Target, 8-oxoguanine DNA glycosylase/AP lyase: MTEIKRLTSEYKKKRSQIRRRLKEFGDLYKRGKDEEIFSELCFCLFTPQSKAVWCDKAVKELRSSNLLFDGSSRAIASRLKGLVRFHNNKASYVVAARRVFRNGSGLDVRSKLDAGDILSSRDWLVENIKGLGYKEATHFLRNIGLGKGMAILDVHILRNLKRYRVIAKIPSSMSRKNYLKIEERMRDFSNRIRIPMEELDLLFWSDETGHVFK

Starting minibinder: YNPDPGEREQDEEEAREFAKFSKDELRARLRTLPPDSAAYLLVRRVLRVKESGRDSPAGYDEMLEEMDKEDYF

The predicted pose of the binder on its target:
């Protein structure tokens, strides 16, 4: 019996839960305010080596105190300290991102993204948003409804790709070239086993944690 | 994720500051820190290094390398 048969059987058991979870991410790109979209970007800026629950609470606190959109780097860093790792730099990343998206008196995140060419939009995010690597940019795009066909290559996903021999080793660092290469290999695997990329992501996470979420 | 050099220096400084505390002092800090916050997780890791007998520069370097490779959900 192959590992792939076990994976496919597990998918059939969990498919309803996986699809339900995917619908929960919503479609902020189409229906959200720019403030909500920017807040989601800041959430993703905070997630490296930090628990998602505290990243979420941090964004909510910064919004309720009017710091996320108008606060200084120092004020933001003070609120992040102890909650998320790398608080000084992450605070500066918020301020820098704010400047990239400022348009008059508001923010305009949506205009910098092209849903018809989402891979170019991801490249643009990585190139222009300090603190946002390919994993974080892909995570952001998924969370606003533009993540179809892309892979959030976190450590857990990479471990599973190695387990199923989709990749031979987990790279020590992730260049654009390596990210795209591994993402394409994951896409080919996804097509071969007939589990969509975004569902495979959640399936791999459920296999490690015992329940469907991410 | 590749943090800026200053970010890593700050992180290393925080870890070394906690490494100066005794196991009992670190346990006391854990009781007051919000669970799963960045501070909580760092103090817990430092405590585990001390409890495992790896309370040395090499032990803390290994801890920091492990932290740099972790993703959370």
């Amino acid at each position: 019996m192959t590992e792939i048969k076990r994976l496919t059987s597990e998918y059939k058991k969990k498919r309803s839960q996986i699809r339900r979870r995917l619908k929960e991410f919503g479609d902020l790109y189409k229906r959200g305010k720019d403030e909500e979209i920017f807040s989601e970007l800041c959430f993703c800026l905070f997630t490296p080596q930090s628990k998602a629950v505290w990243c979420d609470k941090a964004v909510k606190e910064l919004r309720s105190s009017n710091l996320l959109f108008d606060g200084s780097s120092r004020a933001i860093a003070s609120r992040l300290k102890g909650l998320v790792r790398f608080h000084n730099n992450k605070a500066s990343y918020v301020v820098a991102a704010r400047r990239v998206f400022r348009n008059g008196s508001g923010l305009d995140v949506r205009s910098k993204l092209d849903a018809g060419d989402i891979l170019s939009s991801r490249d643009w995010l990585v190139e222009n948003i300090k603190g946002l690597g390919y994993k974080e940019a892909t995570h952001f795009l998924r969370n606003i409804g533009l993540g179809k066909g892309m892979a959030i290559l976190d450590v857990h996903i990479l471990r599973n790709l190695k387990r199923y021999r989709v990749i031979a080793k987990i790279p020590s660092s992730m260049s654009r070239k390596n990210y795209l290469k591994i993402e394409e290999r994951m896409r080919d695997f996804s097509n071969r086993i007939r589990i969509p990329m975004e569902e495979l992501d959640l399936l791999f996470w459920s296999d490690e944690t015992g329940h469907v979420f991410k | 994720y590749n943090p800026d050099p200053g970010e890593r220096e700050q992180d290393e400084e925080e870890a070394r500051e906690f490494a100066k505390f005794s196991k009992d002092e670190l346990r006391a800090r854990l009781r007051t820190l919000p669970p799963d916050s960045a501070a909580y997780l760092l103090v817990r890791r430092v405590l585990r290094v001390k409890e495992s007998g790896r309370d040395s520069p090499a032990g803390y370097d290994e801890m920091l390398e492990e932290m740099d490779k972790e993703d959370y959900f």

The site includes the target's Gly82–Phe86 loop, the helix that follows it, and a stretch from Pro48 to Trp54. The binder meets these with its N-terminus, helices 1 and 4, and the entry to helix 3, while its C-terminal tail reaches toward target Lys135 and Val155. All structures and binding outcomes here are computed predictions, not measurements.

Problem: What does Ala38Leu, at the start of binder helix 3, do?

Solution: This candidate is predicted to bind far worse. Ala38 nestles against target Leu83 and Val84, its backbone hydrogen bonding to those of Gly82 and Leu83. Leucine yields no reliable pose, probably because its bulk holds the backbones apart.

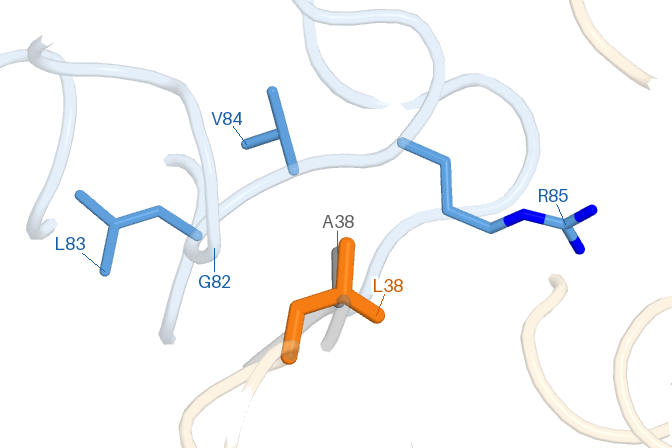
Ala38Leu beside target Gly82 to Arg85, with the old side chain gray, the new one orange and target residues blue. The close-ups each come from a single predicted structure, whose polar contacts are dashed; the text follows the consensus of the predictions, so the two can differ.

Problem: How does Phe73Tyr, at the binder's C-terminus, fare?

Solution: Predicted binding is about the same, so the start remains the current lead. Phenylalanine rests on target Trp205. Tyrosine keeps that aromatic contact and also reaches His139 and Lys214, with no evident benefit.

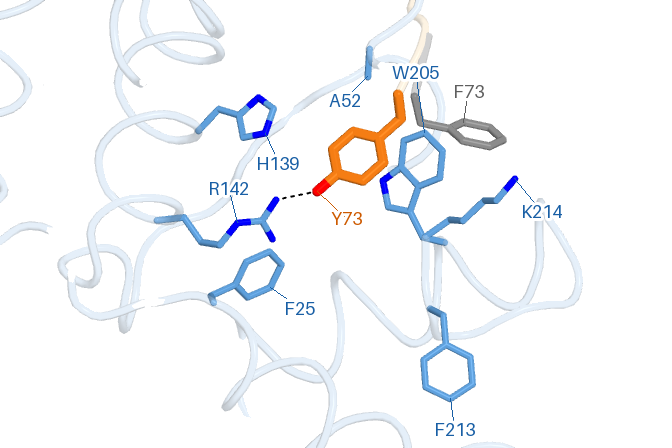
Phe73Tyr with target His139, Trp205 and Lys214.

Problem: What follows from Ser37Ile, in the binder loop before helix 3?

Solution: The substitution is expected to reduce affinity. Ser37 lies against target Trp54 and hydrogen bonds to the Gly82 backbone. Branched isoleucine has no hydroxyl for that bond, which may explain why the binder's placement becomes uncertain.

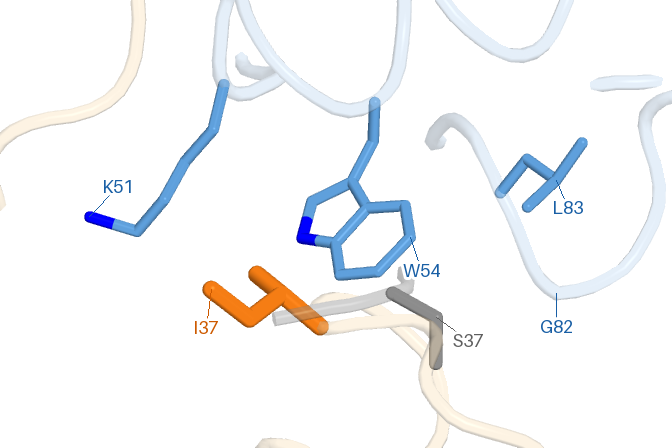
Ser37Ile near target Trp54 and Gly82.

Problem: And Ser37Asp, at the same binder position?

Solution: It is a far poorer predicted binder, with no dependable pose. Aspartate is polar but normally cannot donate a hydrogen bond to the backbone of target Gly82. Both replacements suggest that a small hydroxyl side chain suits this spot.

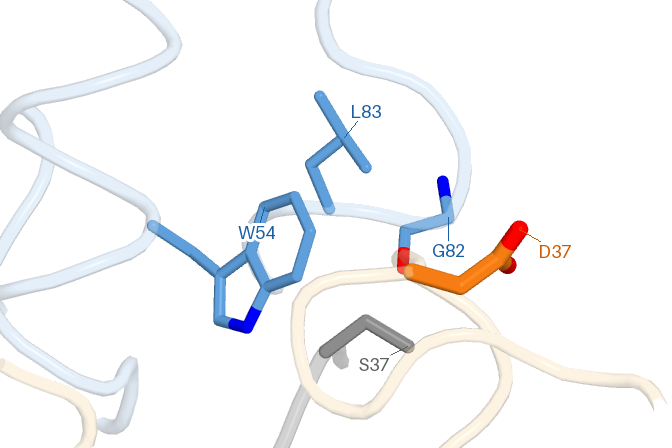
Ser37Asp laid onto the earlier pose, with target Trp54, Gly82 and Leu83.

Problem: What is the effect of Asp68Tyr, in binder helix 4?

Solution: It is predicted to stabilize the complex greatly, and this candidate becomes the current lead. Asp68 makes a salt bridge with target Arg85 and a backbone hydrogen bond to Gln49, whereas tyrosine only grazes those two and Phe86. Elsewhere, the backbone bond of binder Met67 moves from target Arg85 to Gln49, binder Lys69 gains one to target Arg159, and binder Tyr1 meets target Gln49. Helix 1 gives up some contact with target Asn88 and Asn89. The gain may owe more to this rearrangement than to the ring's own contacts.

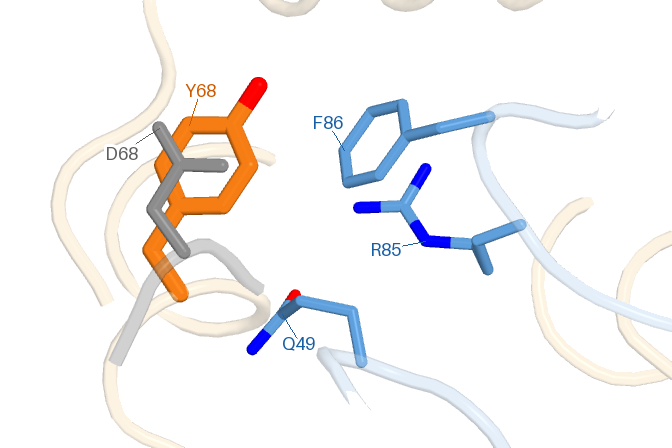
Asp68Tyr with target Gln49, Arg85 and Phe86.

Problem: With Tyr68 carried forward, how does Glu14Arg in binder helix 1 compare?

Solution: A large reduction in affinity is expected. Glu14 merely brushes target His87, yet arginine leaves no trustworthy pose. So slight a contact does not explain the result.

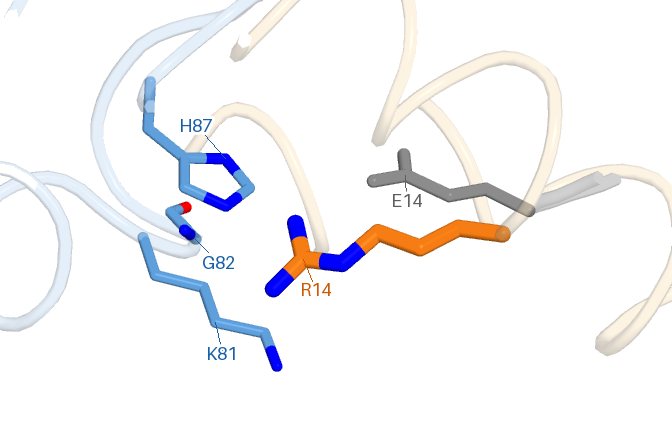
Glu14Arg laid onto the earlier pose, near target Lys81 and His87.

Problem: What does Asp71Leu do in the binder's tail?

Solution: The candidate is predicted to bind worse. Although close to the like charge of target Asp154, Asp71 hydrogen bonds to the backbone of target Val155 and His156. Leucine cannot, and lies against target Gln49 in a shifted pose. The lost bonds seem to outweigh any relief of repulsion.

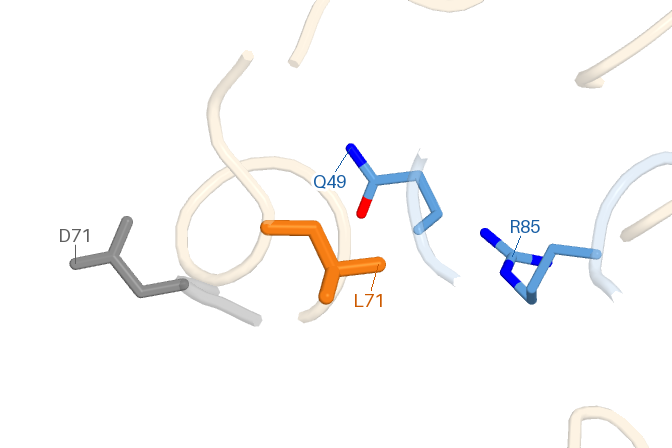
Asp71Leu with target Gln49 and Arg85, the old binder laid onto the new pose.

Problem: How does Phe73Tyr behave in the binder that carries Tyr68?

Solution: Expected affinity is essentially unchanged, and phenylalanine stays. Here Phe73 touches target His156, Trp205 and Phe213. Tyrosine keeps Trp205 and trades the others for His139, Asp154 and Lys214, so either ring appears acceptable.

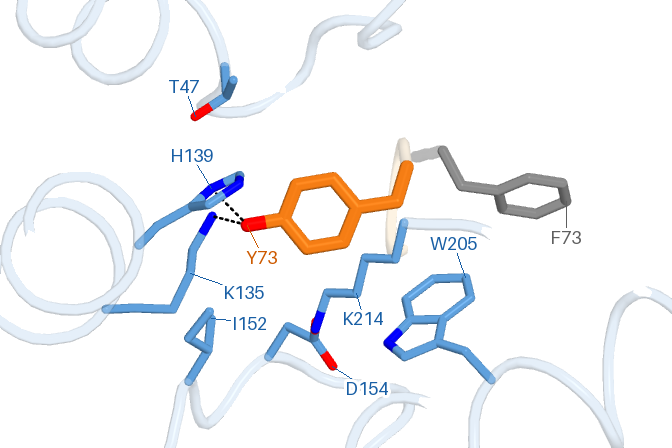
Phe73Tyr among target His139, Asp154, Trp205 and Lys214.

Problem: What happens with Asp11Asn, in binder helix 1?

Solution: It is predicted to destabilize the complex severely. Asp11 forms a salt bridge with target Arg85 and sits against Phe86. Asparagine is similar in shape but neutral, and gives no credible pose, suggesting that the charge matters.

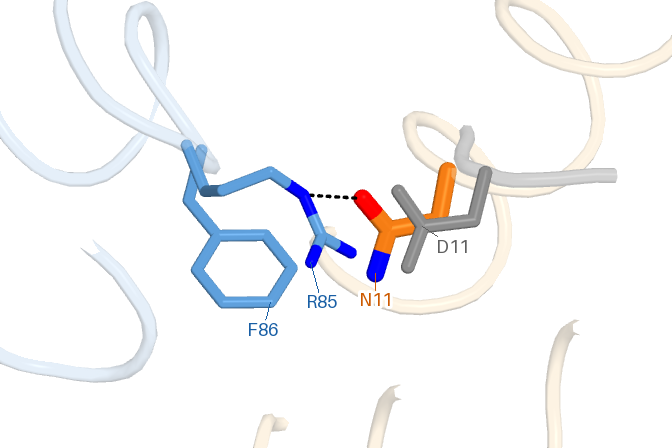
Asp11Asn beside target Arg85 and Phe86.

Problem: How does Ala38Lys fare in binder helix 3?

Solution: This is a much poorer predicted binder. In the current lead, Ala38 fits against target Leu83, Val84 and Arg85 while pairing backbone to backbone with that loop. Lysine, like leucine, leaves the pose unresolved, pointing to size as the shared difficulty.

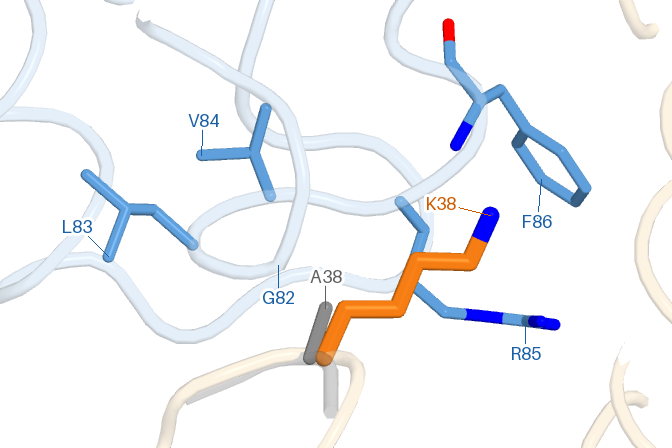
Ala38Lys laid onto the earlier pose, along target Gly82 to Phe86.

Problem: What about Glu14Asn, in binder helix 1?

Solution: It is predicted to bind far worse. Glutamate's light touch on target His87 gives way to an uncertain pose. Both asparagine and arginine remove a negative charge, so longer-range attraction to the target may be involved, though the contacts do not show it.

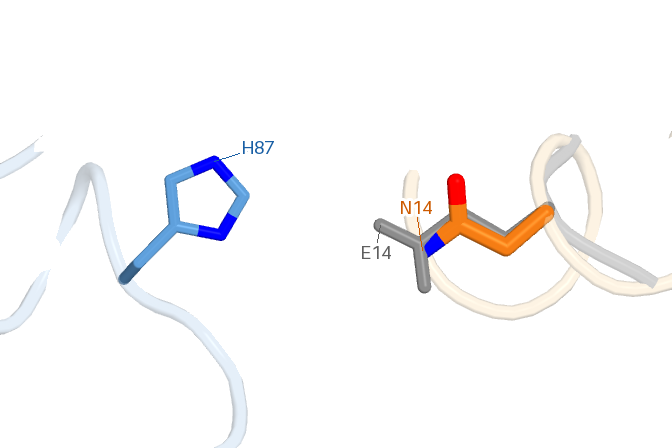
Glu14Asn laid onto the earlier pose, beside target His87.

Problem: What does Asp4Asn do in the binder's N-terminal loop?

Solution: The substitution is expected to reduce affinity sharply. Asp4 only skims target Asn89 and Tyr93, but with asparagine the binder cannot be placed reliably. The contacts offer little explanation; lost charge is one possibility.

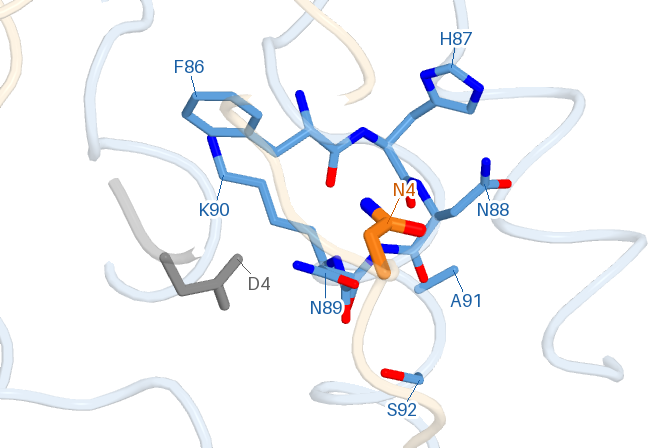
Asp4Asn laid onto the earlier pose, near target Asn89 and Lys90.

Problem: How does Tyr72Ile, in the binder's tail, compare?

Solution: It makes a poorer predicted binder. Tyr72 lies along target Gln49, Ser50 and Lys51, while isoleucine scarcely reaches Val155 and Ile170. Binder Met67 also loses its bond to target Gln49. A broad ring probably seats the tail better than a short, branched chain.

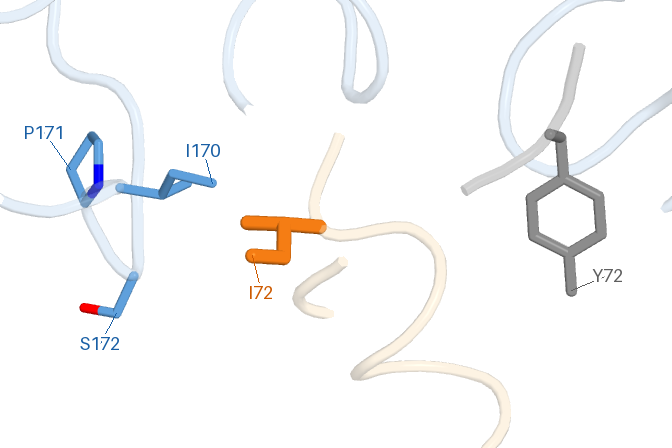
Tyr72Ile near target Ile170, the old binder laid onto the new pose.

Problem: What follows from Gln10Arg, in binder helix 1?

Solution: Strong destabilization of the complex is predicted. Gln10 sits at the fringe of target Phe86, His87 and Asn88, and arginine produces no convincing pose. A long, positive side chain may be unwelcome on a helix that faces target Arg85.

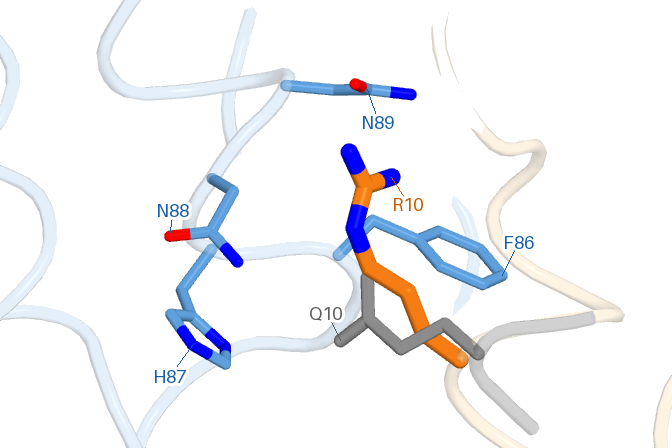
Gln10Arg laid onto the earlier pose, with target Phe86 to Asn89.

Problem: What is the effect of Asp4Tyr, near the binder's N-terminus?

Solution: The candidate is predicted to bind much worse. Unlike aspartate, tyrosine settles against target Phe86, Asn89, Lys90 and Tyr93. New hydrogen bonds appear nearby, but the pose shifts and binder Tyr1 loses target Pro48, Gln49 and Phe86. That displacement may add to the cost of removing the charge, which asparagine also lacks.

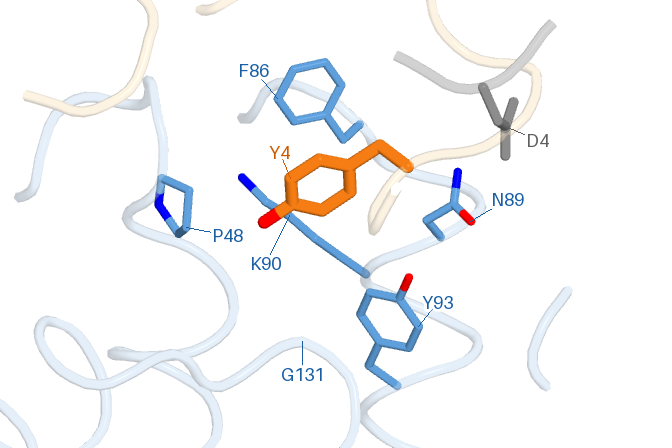
Asp4Tyr with target Phe86, Asn89, Lys90 and Tyr93, the old binder laid onto the new pose.

Problem: How does Gln10Glu fare in binder helix 1?

Solution: It is expected to enhance affinity, and is kept. Where glutamine makes only glancing contact, glutamate hydrogen bonds to target Asn88. Target Asn89 also gains a hydrogen bond with binder Asp4 and close contact with binder Glu7. Set beside the arginine result, this suggests a preference for negative charge.

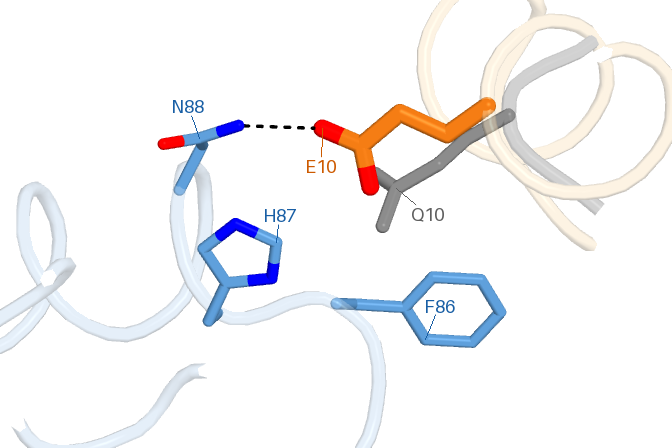
Gln10Glu with target Phe86, His87 and Asn88.

The best design overall, Asp68Tyr + Gln10Glu, is predicted to bind far better than the start: YNPDPGEREEDEEEAREFAKFSKDELRARLRTLPPDSAAYLLVRRVLRVKESGRDSPAGYDEMLEEMYKEDYF

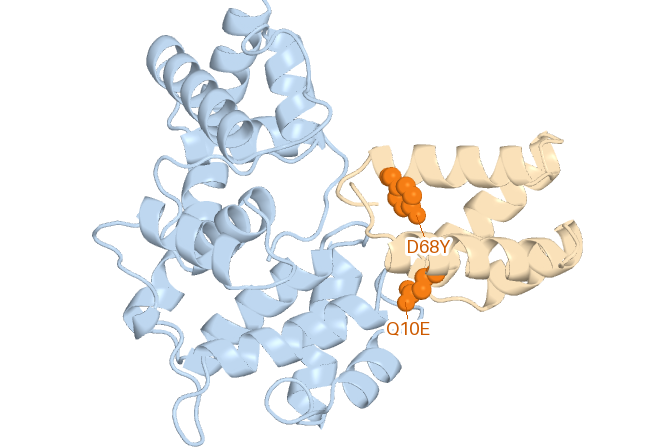
The final complex, target pale blue and binder pale orange, with the side chains of Glu10 and Tyr68 as orange spheres.

The predictions favor a binder that lies close against the target's Gly82–Val84 backbone, with a small hydroxyl side chain at binder position 37 and alanine at 38. They also favor acidic residues at binder positions 4, 10, 11 and 14, facing target Arg85 to Asn89, with Asp11 supplying a salt bridge. Toward the binder's C-terminus, they prefer tyrosine to aspartate at 68, apparently for indirect reasons, along with a hydrogen-bonding aspartate at 71, tyrosine at 72, and either phenylalanine or tyrosine at 73. They argue against larger side chains at 37 and 38, against neutralizing or reversing the acidic patch, and against aliphatic replacements at 71 and 72.